The target, eukaryotic large ribosomal subunit protein eL30: MVATKKTKKSLESINSRLQLVMKSGKYVLGYKQTLKMIRHGKVKLVILANNCPALRKSEVEYYAMLAKTGVHHYSGNNIELGTACGKYYRVCTLAIIDPGDSDIIRNMPEQTGEK

The starting binder, a nanobody (VHH): QVQLQESGGGLVQAGGSLRLSCAASGSISENIIFGWYRQAPGKQRELVAVIIGSRSGEADSVKGRFTISRDNAKNTVYLQMDSLRPEDTAVYYCNALDTSSPEYIYWGQGTQVTVSS

Here is the predicted structure of the unmutated complex.
Amino acid sequence: MVATKKTKKSLESINSRLQLVMKSGKYVLGYKQTLKMIRHGKVKLVILANNCPALRKSEVEYYAMLAKTGVHHYSGNNIELGTACGKYYRVCTLAIIDPGDSDIIRNMPEQTGEK
Amino acid sequence: QVQLQESGGGLVQAGGSLRLSCAASGSISENIIFGWYRQAPGKQRELVAVIIGSRSGEADSVKGRFTISRDNAKNTVYLQMDSLRPEDTAVYYCNALDTSSPEYIYWGQGTQVTVSS
């Protein structure tokens, strides 16, 4: 399948931008810490794995919308997101507090199959 | 348990307005978050508005055009949709998230909104 507005490079690009956040920025991992930071107004961007349970996904989306925090729906599952964050465990939810040297917030591409 | 019943959908010309209603019944707790989602043909369901108590927010794609509100006396949530565009055509779903323990999520059946050019 070929999509003119969508390339496989955007998926690889998000992983590279995430790795730079992990090296140079500030973040929290996990559902409860993400909600806590959203409520405190500290979060610049939230990333959700594609297999995040519907209840958790909805709750995070709701609080993010109230806080005017962007949400990116990562195309991979919680194993793939964990690996992208350089972790040996699954990551369902990630909150970026400070992107550091990463341009992940300024140049977020359109999400595949979701807006 | 919570039951949700949407109404107010229909066919409207571009630039027009509609007001969707979502009547909530059952065990309404103080920790319930209400939202409106929409799903256009061939698209994934997306959150367009949310309300908790007196706090509310709308998605950037509809900001300034859609307004969520709630009448606590009637346990009814509204979505006022102004300056409608053909791209707003979708099935609109009312949603309630009960954040009490145990947490529950409830969906309405949906109401069709069709915006003609």

The site is a mostly helical surface of the target, where Leu55, Tyr62, Tyr63, Met65 and Leu66 offer nonpolar packing among the polar Ser58, Glu59, Glu61 and Lys68. The nanobody meets it with framework residues and all three binding loops, CDR1 to CDR3. Numbering is sequential along each chain and follows no antibody scheme.

All structures and binding effects described here are computed, not measured. Each round makes substitutions in the best design so far, called the parent.

What does T99N/I105W do in CDR3, where Thr99 grazes target Glu59 and Ile105 rests against target Leu55? The pair is predicted to diminish binding and is dropped. The variant has no reliable placement on the target. Tryptophan may be too bulky here, but neither substitution is tested alone.

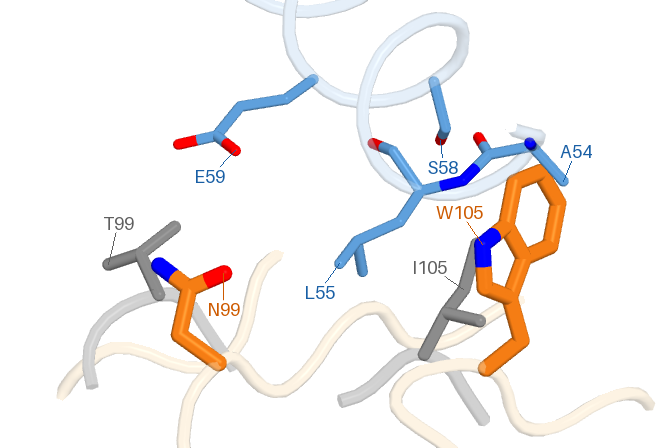
I105W and T99N near target Ala54, Leu55, Ser58 and Glu59, with old side chains gray, new ones orange and target residues blue. In every panel, a dashed line is a polar contact in that particular model; the text follows the consensus of the predictions, so the two can differ.

Binder Arg55 leans on target Leu66, Gly57 skims target Met65 and Leu66, and Glu103 touches target Leu55 close to target Glu59. How does R55Y/G57A/E103Y fare? It is predicted to diminish binding, so the parent stays. With no trustworthy pose, contacts cannot show which substitution is responsible.

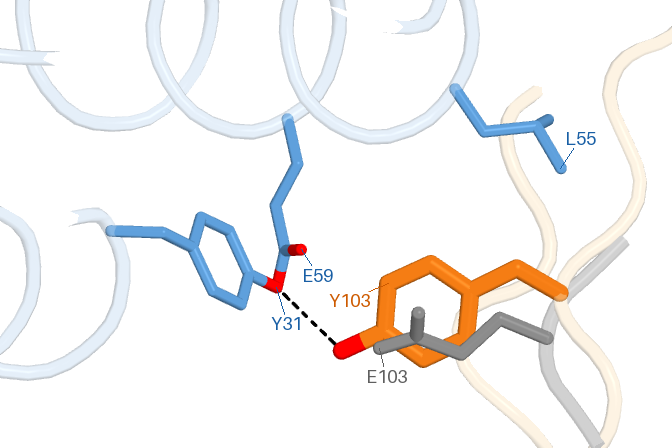
E103Y beside target Tyr31, Leu55 and Glu59.

What follows from E58D/E103Q, given that binder Glu58 hardly reaches target Met65 and Glu103 lies on target Leu55 near the like charge of target Glu59? This pair is predicted to boost binding and is carried forward. Asp58 forms a salt bridge and a backbone hydrogen bond with target Lys68, while Gln103 keeps the leucine contact. Glutamine plausibly removes repulsion while preserving shape, though either substitution could supply the gain.

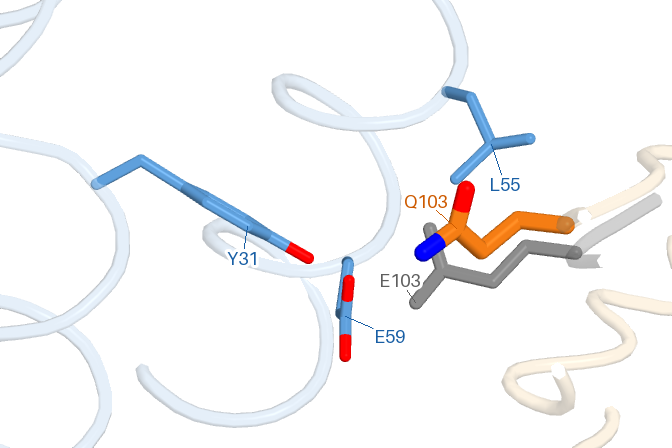
E103Q with target Tyr31, Leu55 and Glu59.

In CDR2, Val50 nestles among target Tyr62, Met65 and Leu66, and Arg55 lies along that same leucine. What comes of V50I/R55F? It is predicted to diminish binding sharply and is discarded. No dependable pose emerges. Isoleucine may overfill a snug space, or phenylalanine may be a poor replacement for the flexible, charged arginine.

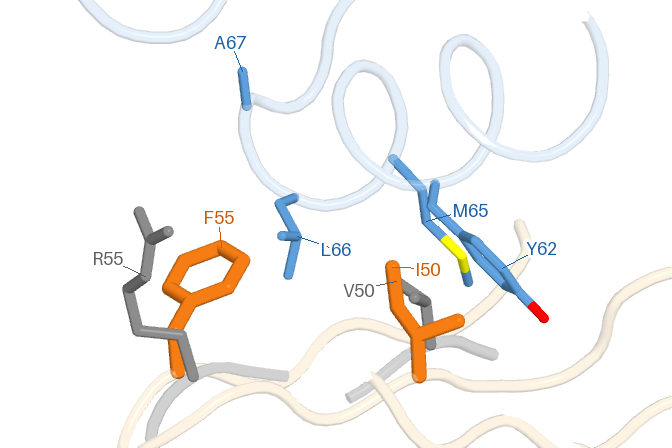
V50I and R55F near target Tyr62, Met65, Leu66 and Ala67.

How does I52N affect a CDR2 position that contacts target Tyr63 and Leu66? Predicted binding is about the same, and the parent is retained. Asn52 touches only Leu66. Binder Arg55 gains a hydrogen bond to that leucine's backbone, but Asp58 loses its bonds to target Lys68, and Ile105 replaces Leu97 against target Leu55. These gains and losses may cancel.

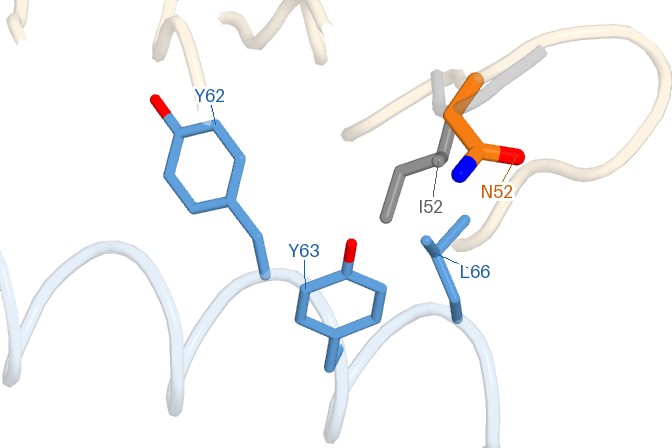
I52N beside target Tyr62, Tyr63 and Leu66.

Binder Ser56 only brushes target Leu66. What happens when S56T adds a methyl group? The substitution is predicted to boost binding and joins the parent. Thr56 still makes only glancing contact. Elsewhere, Leu97 shifts from target Leu55 to target Ser58, Ile105 returns to target Leu55, and Asp58 loses its backbone hydrogen bond to target Lys68. Branched threonine may adjust the loop's shape, but its own contacts do not explain the gain.

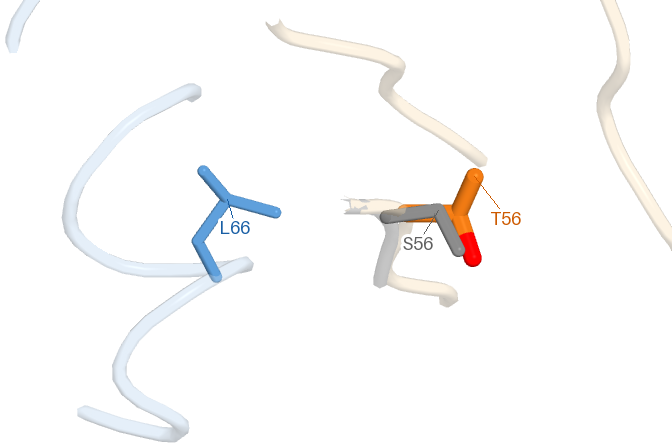
S56T next to target Leu66.

What is the effect of G57L, at a CDR2 glycine lightly touching target Met65 and Leu66? It is predicted to diminish binding greatly and is not kept. The variant cannot be placed with confidence. Because this substitution stands alone, it suggests that the position needs glycine's small size or its unusual backbone freedom.

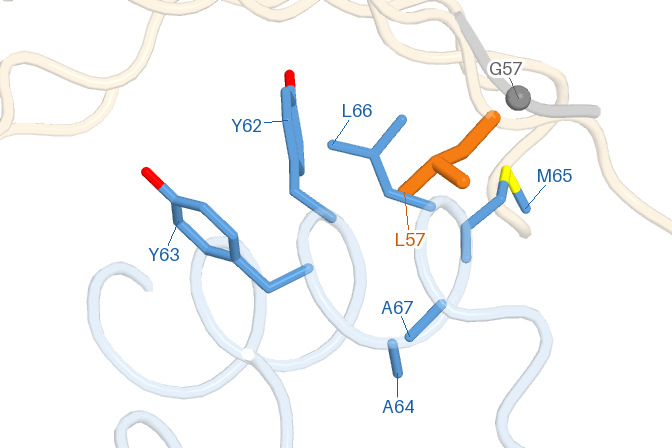
G57L, laid onto the parent's pose, with target Tyr62, Tyr63, Ala64, Met65, Leu66 and Ala67.

Binder Phe34 grazes target Tyr62, Ile52 contacts target Tyr62, Tyr63 and Leu66, and Gln103 touches target Leu55 while hydrogen bonding to target Glu59. Where does F34L/I52L/Q103Y lead? The combination is predicted to diminish binding substantially, so the parent stands. Leu34 has no stable target contact, and Leu52 retains only Leu66. Tyr103 preserves the glutamine's contacts, but binder Gly35 and Asn95 lose backbone hydrogen bonds to target Tyr62. Replacing Phe34 may disturb the surface that holds this tyrosine, although its effect is not isolated.

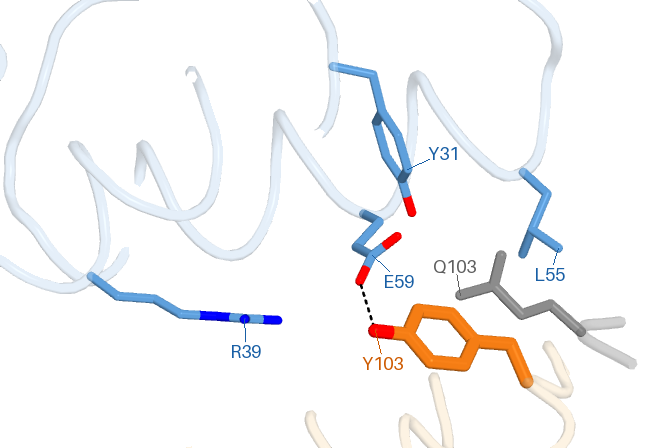
Q103Y among target Tyr31, Arg39, Leu55 and Glu59.

What about I52H/S101P/I105Q, when Ile52 meets target Tyr62, Tyr63 and Leu66, Ser101 has no lasting target contact, and Ile105 sits on target Leu55? This set is predicted to boost binding, and the variant becomes the parent. Gln105 keeps the leucine contact and adds a hydrogen bond to target Ser58. His52 touches only Leu66, and Pro101 finds no steady partner. Binder Ile33 gains contact with target Tyr63 and Thr56 a backbone hydrogen bond to target Lys68, while Asn95 loses its backbone bond to target Tyr62 and Leu97 leaves target Ser58. Glutamine may suit this partly polar edge and proline may stiffen CDR3, but the credit cannot be divided.

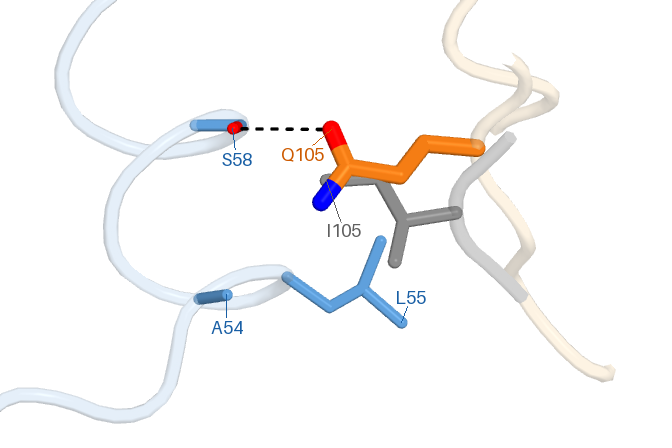
I105Q beside target Ala54, Leu55 and Ser58.

In this parent, binder Asp58 merely skims target Met65. What does removing its charge with D58N do? It leaves predicted binding essentially unchanged, and aspartate stays. Asn58 makes the same faint contact, suggesting that the charge contributes little in this setting.

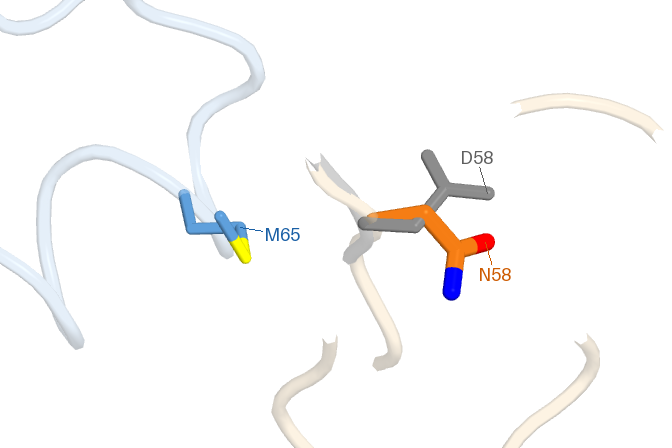
D58N near target Met65.

Binder Leu97 presses against target Glu59 and Tyr62. How does L97F compare? Binding is predicted to hold roughly level, so leucine remains. Phe97 keeps both contacts and also reaches target Leu55. There seems to be room for a nonpolar ring, though the added contact brings no clear benefit.

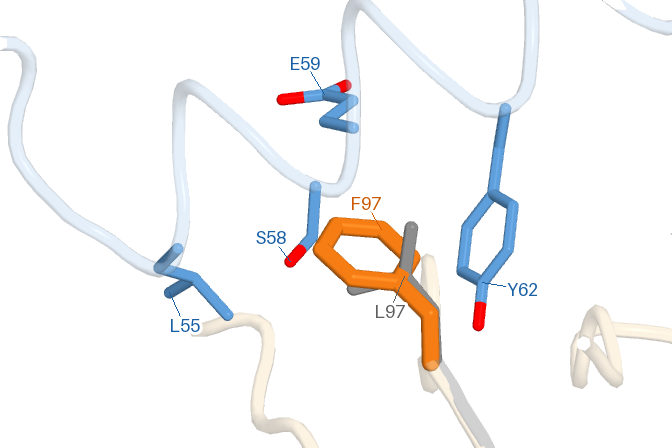
L97F with target Leu55, Ser58, Glu59 and Tyr62.

What happens when D58E restores the original glutamate, where binder Asp58 just brushes target Met65? Predicted binding scarcely moves, and the parent is kept. The longer side chain touches the methionine just as lightly. This hints that E103Q drove the earlier gain from E58D/E103Q, although the surrounding sequence has since changed.

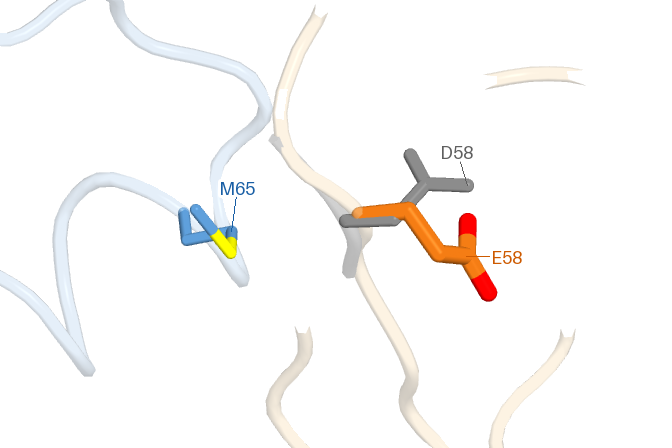
D58E next to target Met65.

Binder Phe34 has marginal contact with target Tyr62, while Leu97 lies against target Glu59 and Tyr62. What results from F34W/L97N? The pair is predicted to diminish binding severely and is set aside. Trp34 still only grazes the tyrosine, and Asn97 loses the glutamate contact, though Thr99 now meets target Glu59 and Gln103 hydrogen bonds to target Tyr31. Lost nonpolar packing at position 97, crowding within the binder at position 34, or both could be responsible.

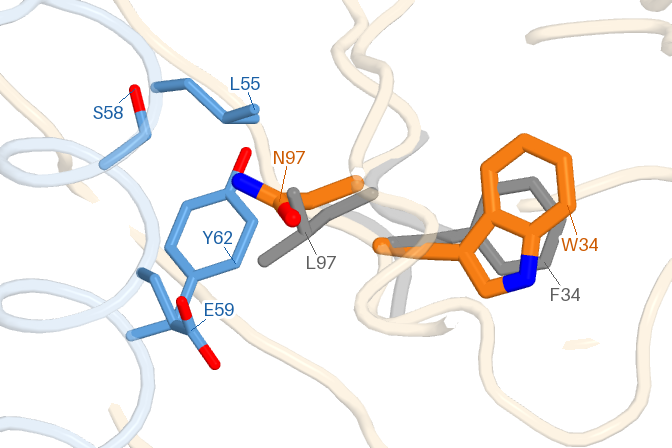
L97N and F34W near target Leu55, Ser58, Glu59 and Tyr62.

How does F34V/R55G/G57R turn out, given that Phe34 skims target Tyr62, Arg55 rests on target Leu66, and Gly57 lies just within reach of target Met65, Leu66 and Lys68? It is predicted to diminish binding greatly, leaving the parent in place. Arg57 settles against the methionine and leucine, but Gly55 hardly touches the target, Val34 has no steady contact, and Thr56 loses its backbone hydrogen bond to Lys68. Moving the arginine may distort CDR2, and the smaller valine may weaken the binder's internal packing.

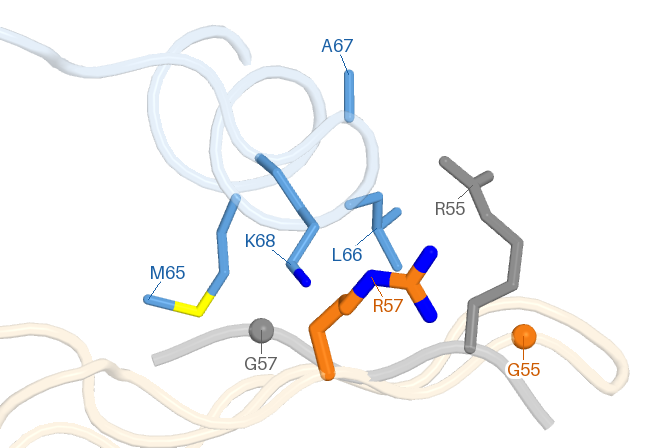
G57R and R55G with target Met65, Leu66, Ala67 and Lys68.

Binder Ile33 contacts target Tyr62 and Tyr63, Ala59 grazes target Met65, and Thr99 brushes target Tyr63. What does I33L/A59K/T99N change? Predicted binding stays about level, and the set is not adopted. Leu33 keeps both tyrosine contacts and Lys59 remains peripheral. Asn99 hydrogen bonds to target Tyr63, and Asn95 regains a backbone bond to target Tyr62. Such bonds may do little more than replace bonds to water.

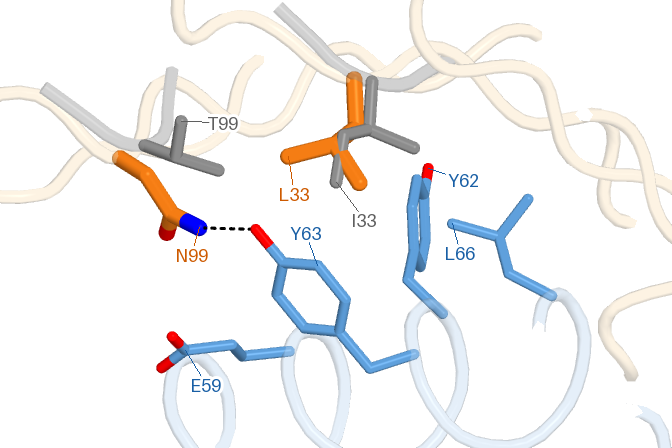
I33L and T99N among target Glu59, Tyr62, Tyr63 and Leu66.

Binder Gly57 lightly touches target Met65, Leu66 and Lys68, Asp58 skims that methionine, and Leu97 sits on target Glu59 and Tyr62. What comes of G57D/D58S/L97Y? It is predicted to diminish binding steeply and is dropped. No reliable pose is found. Losing glycine is a plausible cause, given G57L and the tolerance seen at binder position 58, but burying a tyrosine hydroxyl at position 97 could also be costly.

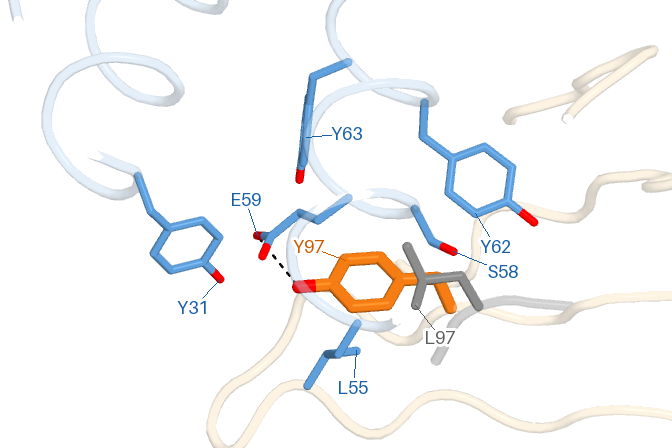
L97Y beside target Tyr31, Leu55, Ser58, Glu59, Tyr62 and Tyr63.

What does N95Y/L97I do, where Asn95 both touches and hydrogen bonds to target Tyr62, and Leu97 contacts target Glu59 and Tyr62? The pair is predicted to diminish binding by a wide margin, so the parent stays. Ile97 keeps the same partners, while Tyr95 still touches the target tyrosine but has only a backbone hydrogen bond to it. Gln105 loses its bond to target Ser58, although Ile33 and Thr99 gain packing. A bulky ring may spoil the close polar fit that asparagine provides, but isoleucine's different branching could matter too.

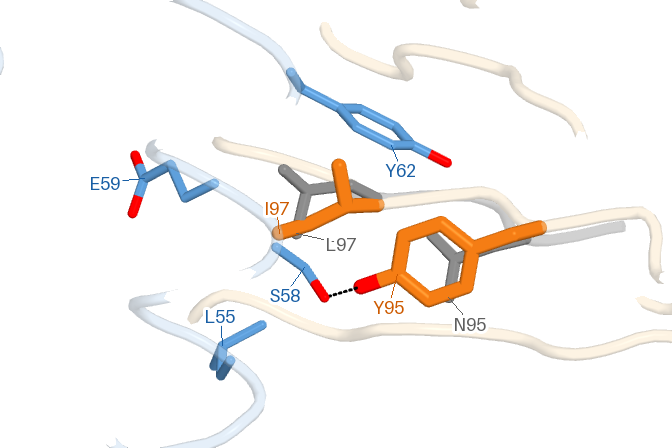
L97I and N95Y with target Leu55, Ser58, Glu59 and Tyr62.

Binder Val50 fits against target Tyr62, Met65 and Leu66, and Ala59 scarcely meets that methionine. How does V50Y/A59T fare? It is predicted to diminish binding strongly and is discarded. The variant has no convincing placement. Crowding by Tyr50 is the likelier cause, since binder position 59 accepts lysine in another combination.

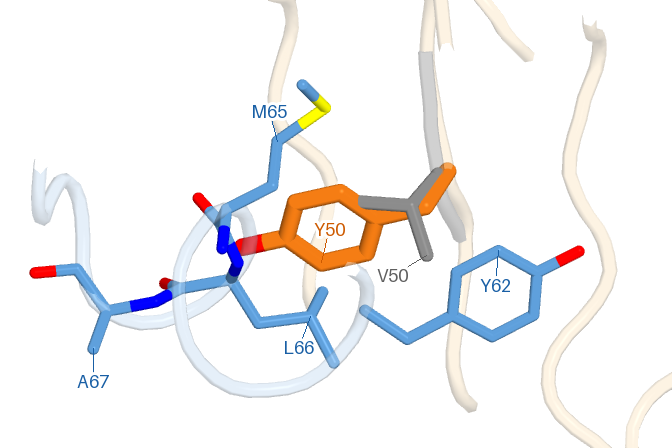
V50Y, laid onto the parent's pose, with target Tyr62, Met65, Leu66 and Ala67.

The best design overall comes from the ninth round and carries I52H/S56T/E58D/S101P/E103Q/I105Q. Together these substitutions are predicted to boost binding greatly over the start, and the interface is modelled with confidence.

Its sequence: QVQLQESGGGLVQAGGSLRLSCAASGSISENIIFGWYRQAPGKQRELVAVIHGSRTGDADSVKGRFTISRDNAKNTVYLQMDSLRPEDTAVYYCNALDTSPPQYQYWGQGTQVTVSS

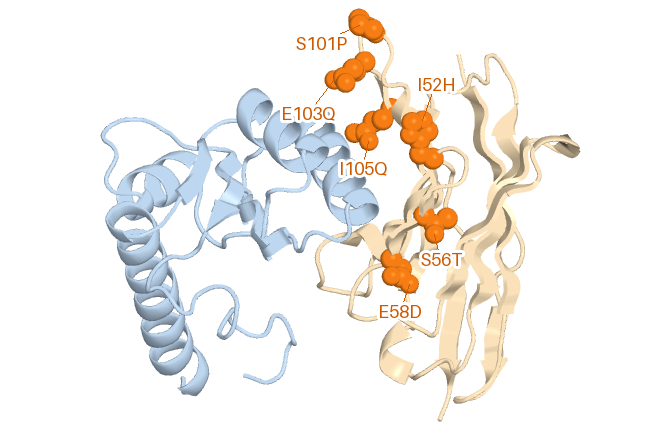
The whole final complex, with the target pale blue, the binder pale orange and side chains that differ from the start as orange spheres.

The predictions favor a binder built around target Tyr62. Binder Ile33, Leu47, Val50 and Leu97 surround it with nonpolar side chains, while Asn95 and the Gly35 backbone supply hydrogen bonds. Framework Tyr37 also touches it and hydrogen bonds to target Ser58 and Glu61, although no round varies Gly35, Tyr37 or Leu47. Leucine appears acceptable at binder position 33, as does phenylalanine at 97.

Near target Leu55, Ser58 and Glu59, the favored design uses glutamines at binder positions 103 and 105, which can pack and hydrogen bond without adding negative charge. Near target Met65, Leu66 and Lys68, the predictions favor a CDR2 with compact Val50, long Arg55, branched Thr56 and tiny Gly57. Binder position 52 accepts polar asparagine or histidine, and position 58 accepts aspartate, glutamate or asparagine.

The clearest thing to avoid is a side chain at binder position 57. Enlarging Val50, replacing Phe34, Arg55 or Asn95, and putting a polar group at 97 also accompany predicted losses, though only in combination with other substitutions. Across this site, the predictions favor a close fit with neutral polar partners at the edge over added bulk.